# Mutating a minibinder against a Microbulbifer peptidase M15A domain protein

The target was the Peptidase M15A C-terminal domain-containing protein from Microbulbifer.

Target sequence: MFQNDYFTESELACRCCGKNYFKEETLKRLIRVRKRFAKPMIINSGYRCLVHNARLNATMTHATGQAVDVQVALGRAYRLIQIAQEEGFTGIGVKQKGQFKSRFLHLDDLEPILSERTRPTIWSY

Starting minibinder: NEEEERRRRRAAYRRRAEEYAKRLSKKFGSPTVLEVIMSVVELAIDDPGLMDELFDFLDEALKSPDGKKLFEKFEKGVDEFNQ

Here is the predicted structure of the unmutated complex.
Amino acid sequence: MFQNDYFTESELACRCCGKNYFKEETLKRLIRVRKRFAKPMIINSGYRCLVHNARLNATMTHATGQAVDVQVALGRAYRLIQIAQEEGFTGIGVKQKGQFKSRFLHLDDLEPILSERTRPTIWSY
Amino acid sequence: NEEEERRRRRAAYRRRAEEYAKRLSKKFGSPTVLEVIMSVVELAIDDPGLMDELFDFLDEALKSPDGKKLFEKFEKGVDEFNQ
């Protein structure tokens, strides 16, 4: 992962093992979002290694290094969705129920697969 | 040249992944192991870090007492990702 002024390697690394295969192009995109958002972004999850991801029963989005979960709520979440779309994030997962600290957005920049994976898209948890 | 080296690297990755698939298919008695592994290979083939991660995972699945369950969870996640 290249050095930058906005995100550390540890913020984006797998929480279970510290491996970090977060994609360079996705990081550049995330930095553009961070600059426009103009507030700290709390990273709940970035890259996940395959073992950790499998144990969470998760789909592969974070294991590609193209996804990030950002702790954010209410008006800031609304604003972040707009900026993320404009900067080219294509998958937006929304959890805006429950306690403030449990609210987050999933952002990924996966490409569509004809007849299989829809992008751009939005979903709720 | 760069193109030739890339082609050689891809072929080596595919061969190694197929060897893992053979061993895992035999251990688990599962006909879908090869297809699942190779779909991830095609996703990761040009990213050496992700390929190393895949091989680390496959090695863990072979060695672990719960490796079959671990692989089934991985397979489910891959299926959801491709759908």
């Amino acid at each position: 992962m290249f050095q930058n002024d906005y995100f550390t390697e540890s913020e984006l690394a797998c929480r279970c093992c510290g491996k970090n295969y977060f994609k360079e192009e996705t990081l550049k995109r995330l930095i553009r979002v961070r600059k426009r958002f103009a507030k700290p972004m709390i990273i709940n999850s970035g890259y996940r290694c395959l073992v950790h991801n499998a144990r969470l029963n998760a789909t592969m989005t974070h294991a590609t290094g193209q996804a990030v979960d950002v702790q954010v709520a209410l008006g800031r979440a609304y604003r972040l969705i707009q900026i993320a779309q404009e900067e080219g994030f294509t998958g937006i997962g929304v959890k805006q129920k429950g306690q403030f600290k449990s609210r987050f957005l999933h952002l990924d920049d996966l490409e569509p697969i004809l007849s299989e994976r829809t992008r751009p898209t939005i979903w709720s948890y | 040249n760069e193109e030739e080296e890339r082609r050689r690297r891809r072929a080596a990755y595919r061969r190694r992944a197929e060897e893992y698939a053979k061993r895992l298919s035999k251990k688990f008695g599962s006909p879908t192991v090869l297809e699942v592994i190779m779909s991830v290979v095609e996703l990761a083939i040009d990213d050496p870090g992700l390929m190393d991660e895949l091989f680390d995972f496959l090695d863990e699945a072979l060695k672990s007492p719960d490796g079959k369950k671990l692989f089934e969870k991985f397979e489910k996640g891959v299926d959801e990702f491709n759908q």

All structures and outcomes described here were predicted by computation, not measured in an assay.

## 1. D66K

With D66K made, predicted recognition of the target deteriorated, and the starting design remained the parent sequence. Neither aspartate nor lysine at this binder loop position held a lasting contact with the target. Binder F74 gained packing against target M60, so the contacts did not explain the decline.

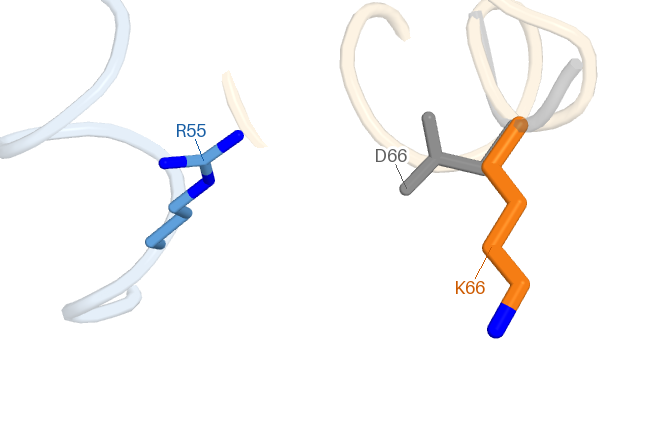
D66K near target R55, with the old side chain gray, the new one orange and the target's residues blue. Only one of the repeated predictions is pictured each time, with dashes for its possible hydrogen bonds; a bond that most other predictions lack is treated as absent in the text.

## 2. G49L, L50Q and F57I

Compared with the parent sequence, G49L, L50Q and F57I gave a far worse prediction and were dropped. Binder G49 had grazed target Y21, while in helix 3 binder L50 had rested against target Y21, Y47 and T64, and binder F57 against target L50 and V51. The new design could not be placed reliably. Disrupted hydrophobic packing was a plausible cause, though no single mutation could be blamed.

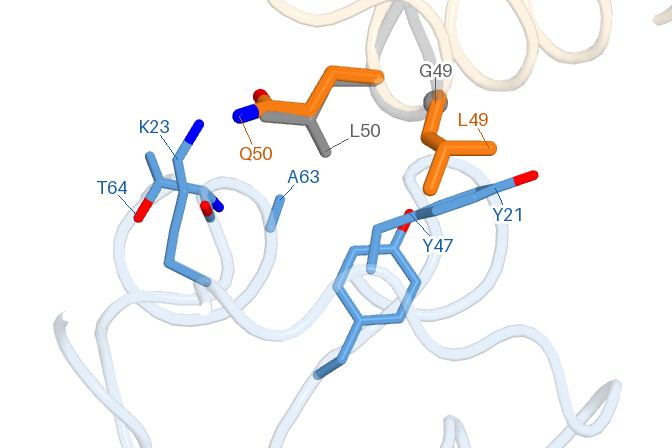
L50Q and G49L, overlaid on the parent's pose beside target Y21, Y47 and T64.

## 3. F81L

In brief, the prediction for F81L was far worse. In binder helix 4, F81 had touched target M60, T61, T64, L110 and R117, with backbone hydrogen bonds to target T59 and R117. Leucine retained only M60 and T61, suggesting that a smaller hydrophobic group could not span the surface covered by the ring. Phenylalanine stayed.

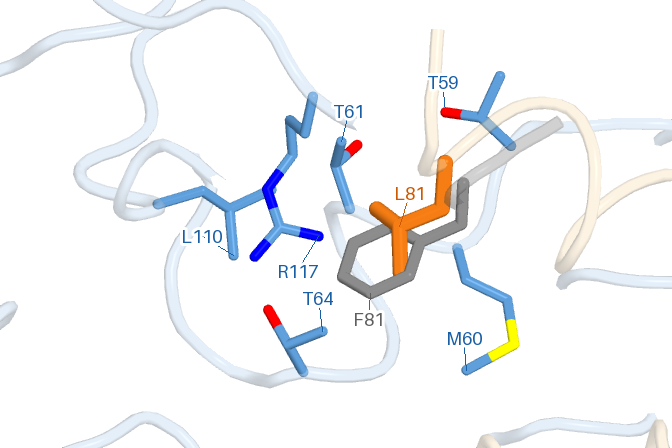
F81L among target M60, T61, T64, L110 and R117.

## 4. N82K

Introduced into the parent sequence, N82K impaired predicted binding and was not kept. Near the end of binder helix 4, asparagine had only brushed target E116, whereas lysine formed a main-chain hydrogen bond with target R117. Binder L50 lost target Y21 but gained A63, and other contacts appeared along helix 3. These mixed changes offered no clear explanation.

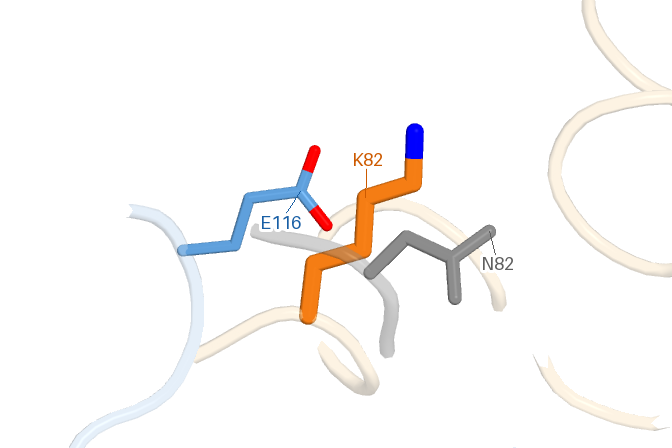
N82K beside target E116.

## 5. N1S

For the N1S design, predicted binding was about level with that of the parent sequence. The binder's first residue had no persistent target contact in either form, consistent with its indifference to the change. Elsewhere, binder E60 gained packing on target V51 and binder F81 lost its hydrogen bond to target R117. The mutation was not carried forward.

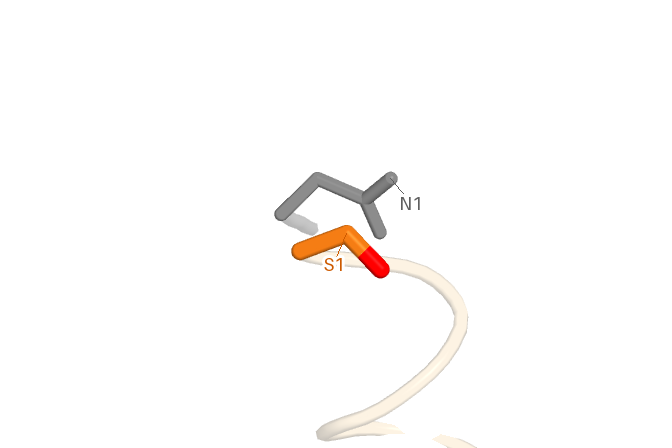
N1S, with no target residue near enough to be drawn.

## 6. F74N

Once F74N was made, modelled recognition deteriorated sharply. The ring in binder helix 4 had lain against target L50, as had binder L54 and F57. With asparagine, no dependable bound arrangement emerged, probably because a small polar amide could not complete this hydrophobic cluster. F74 was retained.

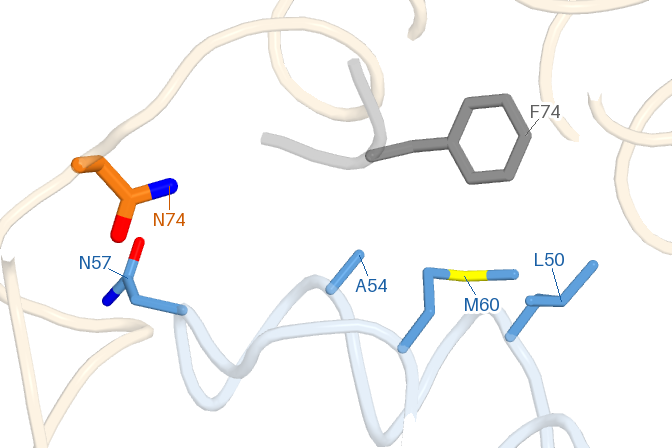
F74N, overlaid on the parent's pose near target L50, A54 and M60.

## 7. E53G, L54E and D66L

Set against the parent sequence, E53G, L54E and D66L were predicted to be far worse and were discarded. In helix 3, binder E53 had formed a salt bridge with target K19, packed against target Y21, C49 and L50, and hydrogen-bonded to the backbone of that leucine. Binder L54 had also touched target L50, while loop residue D66 had no stable partner. The complex became uncertain, perhaps through removing one carboxylate and putting another in a nonpolar site, but the effects were not separated.

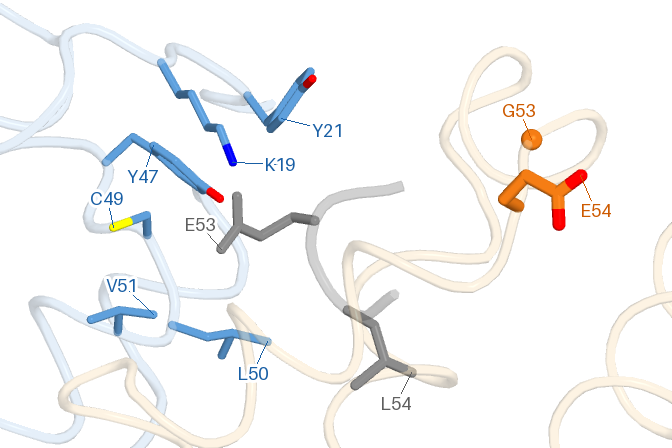
E53G and L54E, overlaid on the parent's pose by target K19, Y21, C49 and L50.

## 8. E53L

The computed verdict on E53L alone was far worse, and it was rejected. The binder no longer settled convincingly on the target. Leucine could offer packing, but its side chain could neither pair with target K19 nor accept a hydrogen bond from the backbone of target L50, which suggested that these polar interactions mattered.

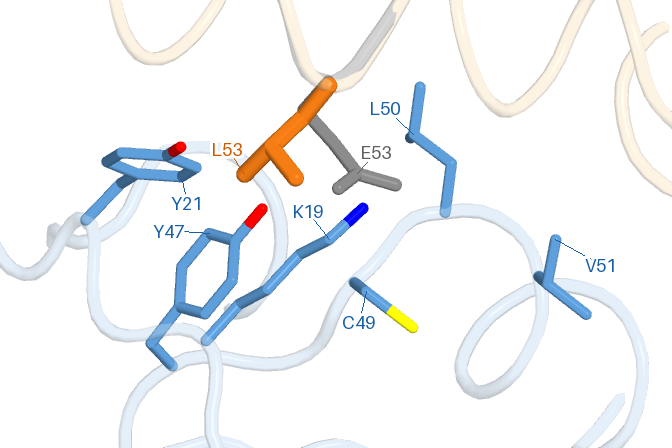
E53L, overlaid on the parent's pose by target K19, Y21, C49 and L50.

## 9. L50V, L70I and Q83Y

Swapped into the parent sequence, L50V, L70I and Q83Y severely impaired predicted binding, and none was kept. Binder L70 in helix 4 had skimmed target V51, A54 and R55, and the terminal Q83 had skimmed target E116 and R117. Valine may have been too short to replace binder L50 against target Y21, Y47 and T64, but the design lacked a trustworthy pose and the cause stayed unresolved.

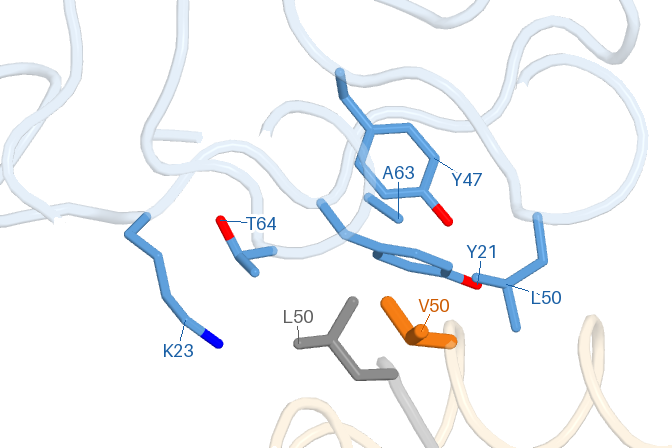
Binder L50V near target Y21, Y47 and T64.

## 10. F57Q

The F57Q design was expected to bind far more weakly than the parent sequence and was set aside. Binder F57 had covered target L50 and V51 from helix 3, and with glutamine no reliable complex was found. As at binder position 74, a polar amide appeared to be a poor substitute for a ring against aliphatic side chains.

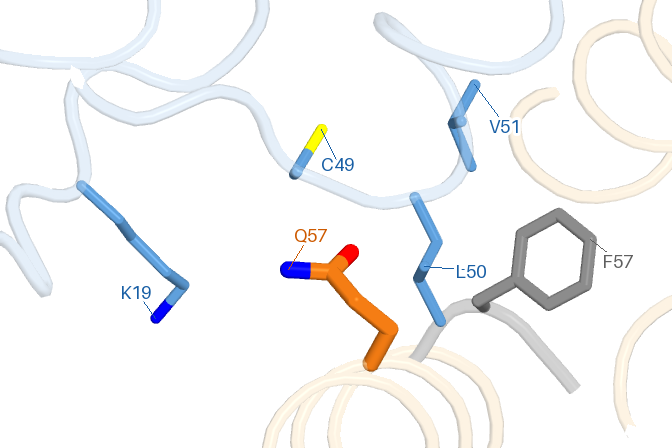
F57Q beside target L50 and V51.

## 11. D56N, L70D and F81G

When D56N, L70D and F81G were made, predicted recognition fell steeply, and the parent sequence stood. The binder lost the charge that paired D56 with target K19, acquired a charge where L70 had lightly met the target, and gave up the ring that spanned target M60, T61 and L110. Any of these could have contributed to its uncertain placement.

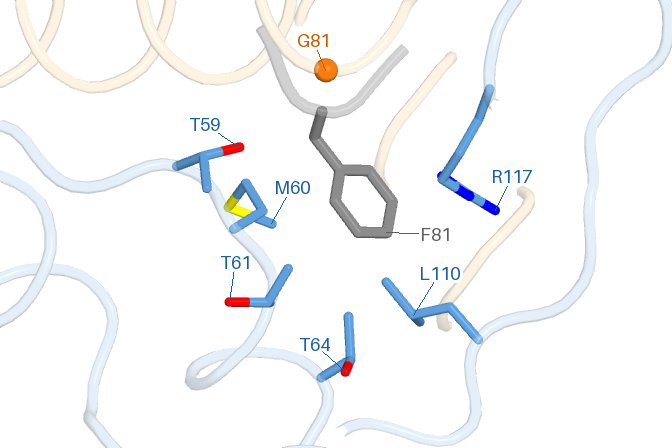
F81G, overlaid on the parent's pose among target M60, T61, L110 and R117.

## 12. L50I, K73R and F81H

Relative to the parent sequence, L50I, K73R and F81H were computed to be far worse and were abandoned. Binder K73 in helix 4 had leaned on target A54, while binder L50 and F81 had occupied the patches around target Y47 and M60, respectively. No convincing pose remained. Altered branching at position 50 or a more polar ring at 81 might have been responsible, although arginine could not be excluded.

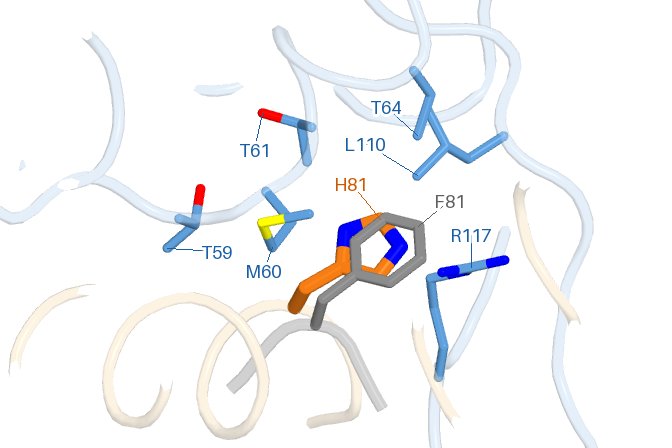
F81H among target M60, T61, L110 and R117.

## 13. D47G, E53D and E80D

In a word, the prediction for D47G, E53D and E80D was better, and this design became the parent sequence. Binder D53 kept the salt bridge to target K19, the packing on Y21 and C49, and the hydrogen bond to the target L50 backbone. It stopped packing on that leucine but added a hydrogen bond to target Y47.

Binder loop position 47 lost its salt bridge to target K23, and position 80 in helix 4 now only grazed target T59. Meanwhile, binder E60 gained packing on target V51 and a salt bridge with R55, and binder K73 reached target N57. The shorter acid at 53 may have seated helix 3 more favorably, but no mutation was tested alone.

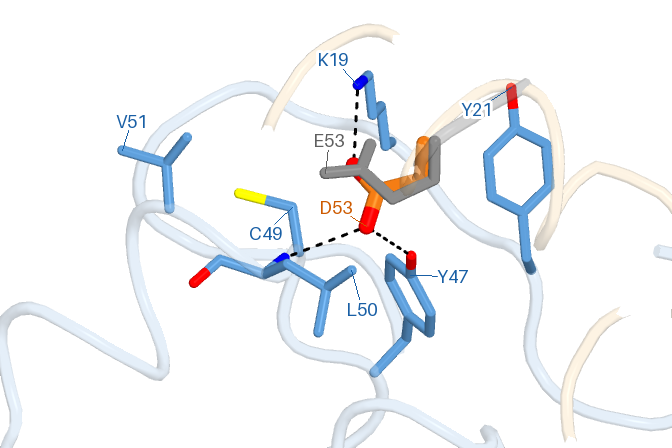
E53D among target K19, Y21, Y47, C49 and L50.

## 14. D53V

Placed in the new parent sequence, D53V greatly impaired predicted binding, so aspartate stayed. Valine could not reproduce the polar bonds to target K19, Y47 and the L50 backbone, and the binder's position became uncertain. Together with E53L, this pointed to a need for a carboxylate that hydrophobic bulk could not meet.

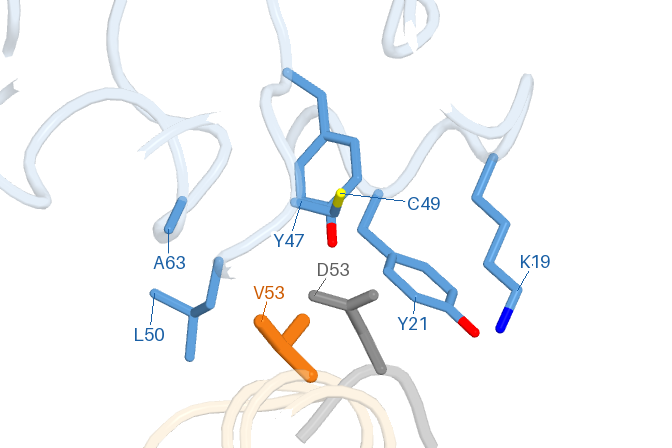
D53V near target K19, Y21, Y47 and L50.

## 15. A44F

For the A44F design, modelled binding was stronger than that of the parent sequence, and the mutation was carried forward. Alanine in binder helix 2 had made no sustained contact, whereas phenylalanine reached target L50, M60, A63 and T64, and binder L43 also met T64. The ring probably filled unused hydrophobic space. That apparently outweighed the loss of binder L50's packing on target Y21 and Y47 and of binder F81's hydrogen bond to target R117.

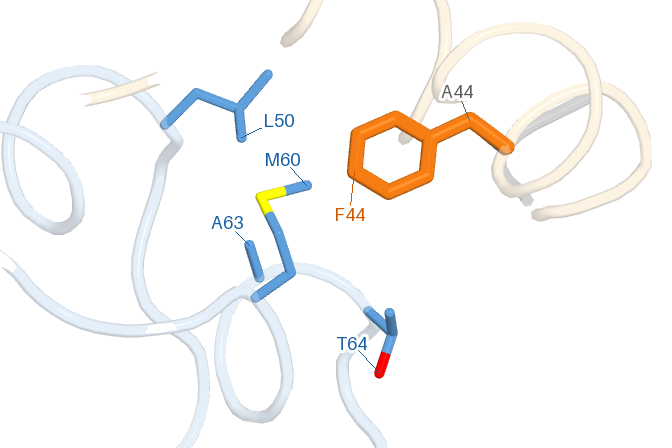
A44F among target L50, M60, A63 and T64.

## 16. D56Y, F57M and F81Y

With D56Y, F57M and F81Y in place, expected recognition deteriorated greatly, and none was adopted. Binder position 56 exchanged its salt bridge with target K19 for packing on V51, and binder D53 also lost K19, along with Y21. Binder M57 still touched target L50 and V51, while binder Y81 kept most of the ring's contacts but lost target T61. Leaving K19 without either acid was one plausible cause among several.

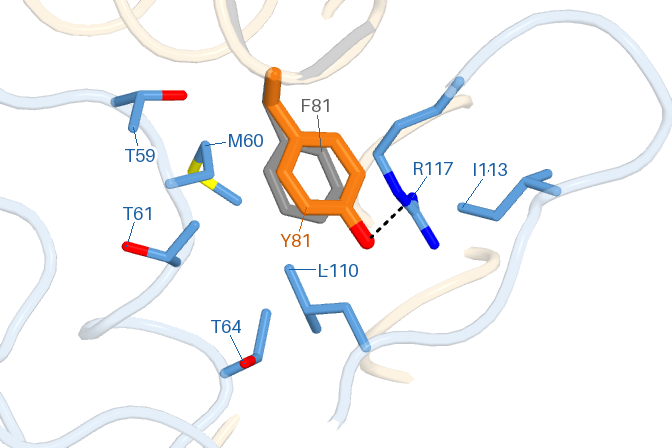
F81Y among target T59, M60, T61, L110 and R117.

## The final design and what the target favored

The best design carried A44F, D47G, E53D and E80D. Its interface was modelled with confidence, and it was predicted to bind far better than the starting design.

Final sequence: NEEEERRRRRAAYRRRAEEYAKRLSKKFGSPTVLEVIMSVVELFIDGPGLMDDLFDFLDEALKSPDGKKLFEKFEKGVDDFNQ

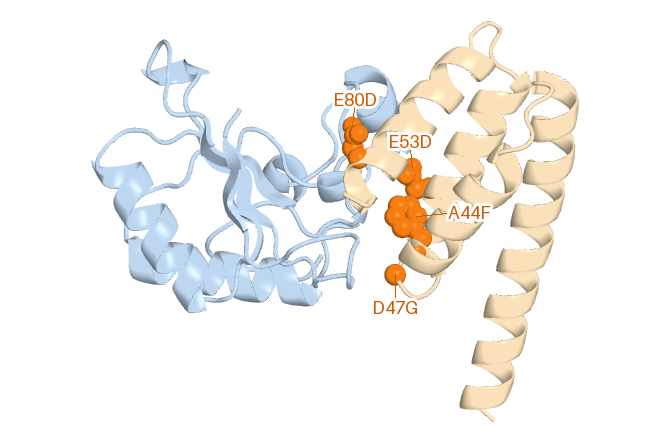
The whole final complex, with the target pale blue, the binder pale orange and the side chains that differ from the start as orange spheres.

The predictions favored a binder that surrounded target L50 and M60 with large hydrophobic side chains. Phenylalanine at binder positions 44, 57, 74 and 81 was each supported by a single mutation, with binder V40, L43, L50, L54 and V78 supplying further packing. Beside this patch, they favored an acid at binder position 53, aspartate in the best design, to engage target K19, Y47 and the L50 backbone. Binder D56 and E60 added salt bridges to target K19 and R55, though their separate worth was untested.

The changes to avoid, by these predictions, were polar amides at binder positions 57 and 74, aliphatic residues at 53, leucine in place of the ring at 81 and, less severely, lysine at 66 or 82. Other replacements of binder F81, and all those of binder L50, also fared poorly, but were seen only alongside further mutations.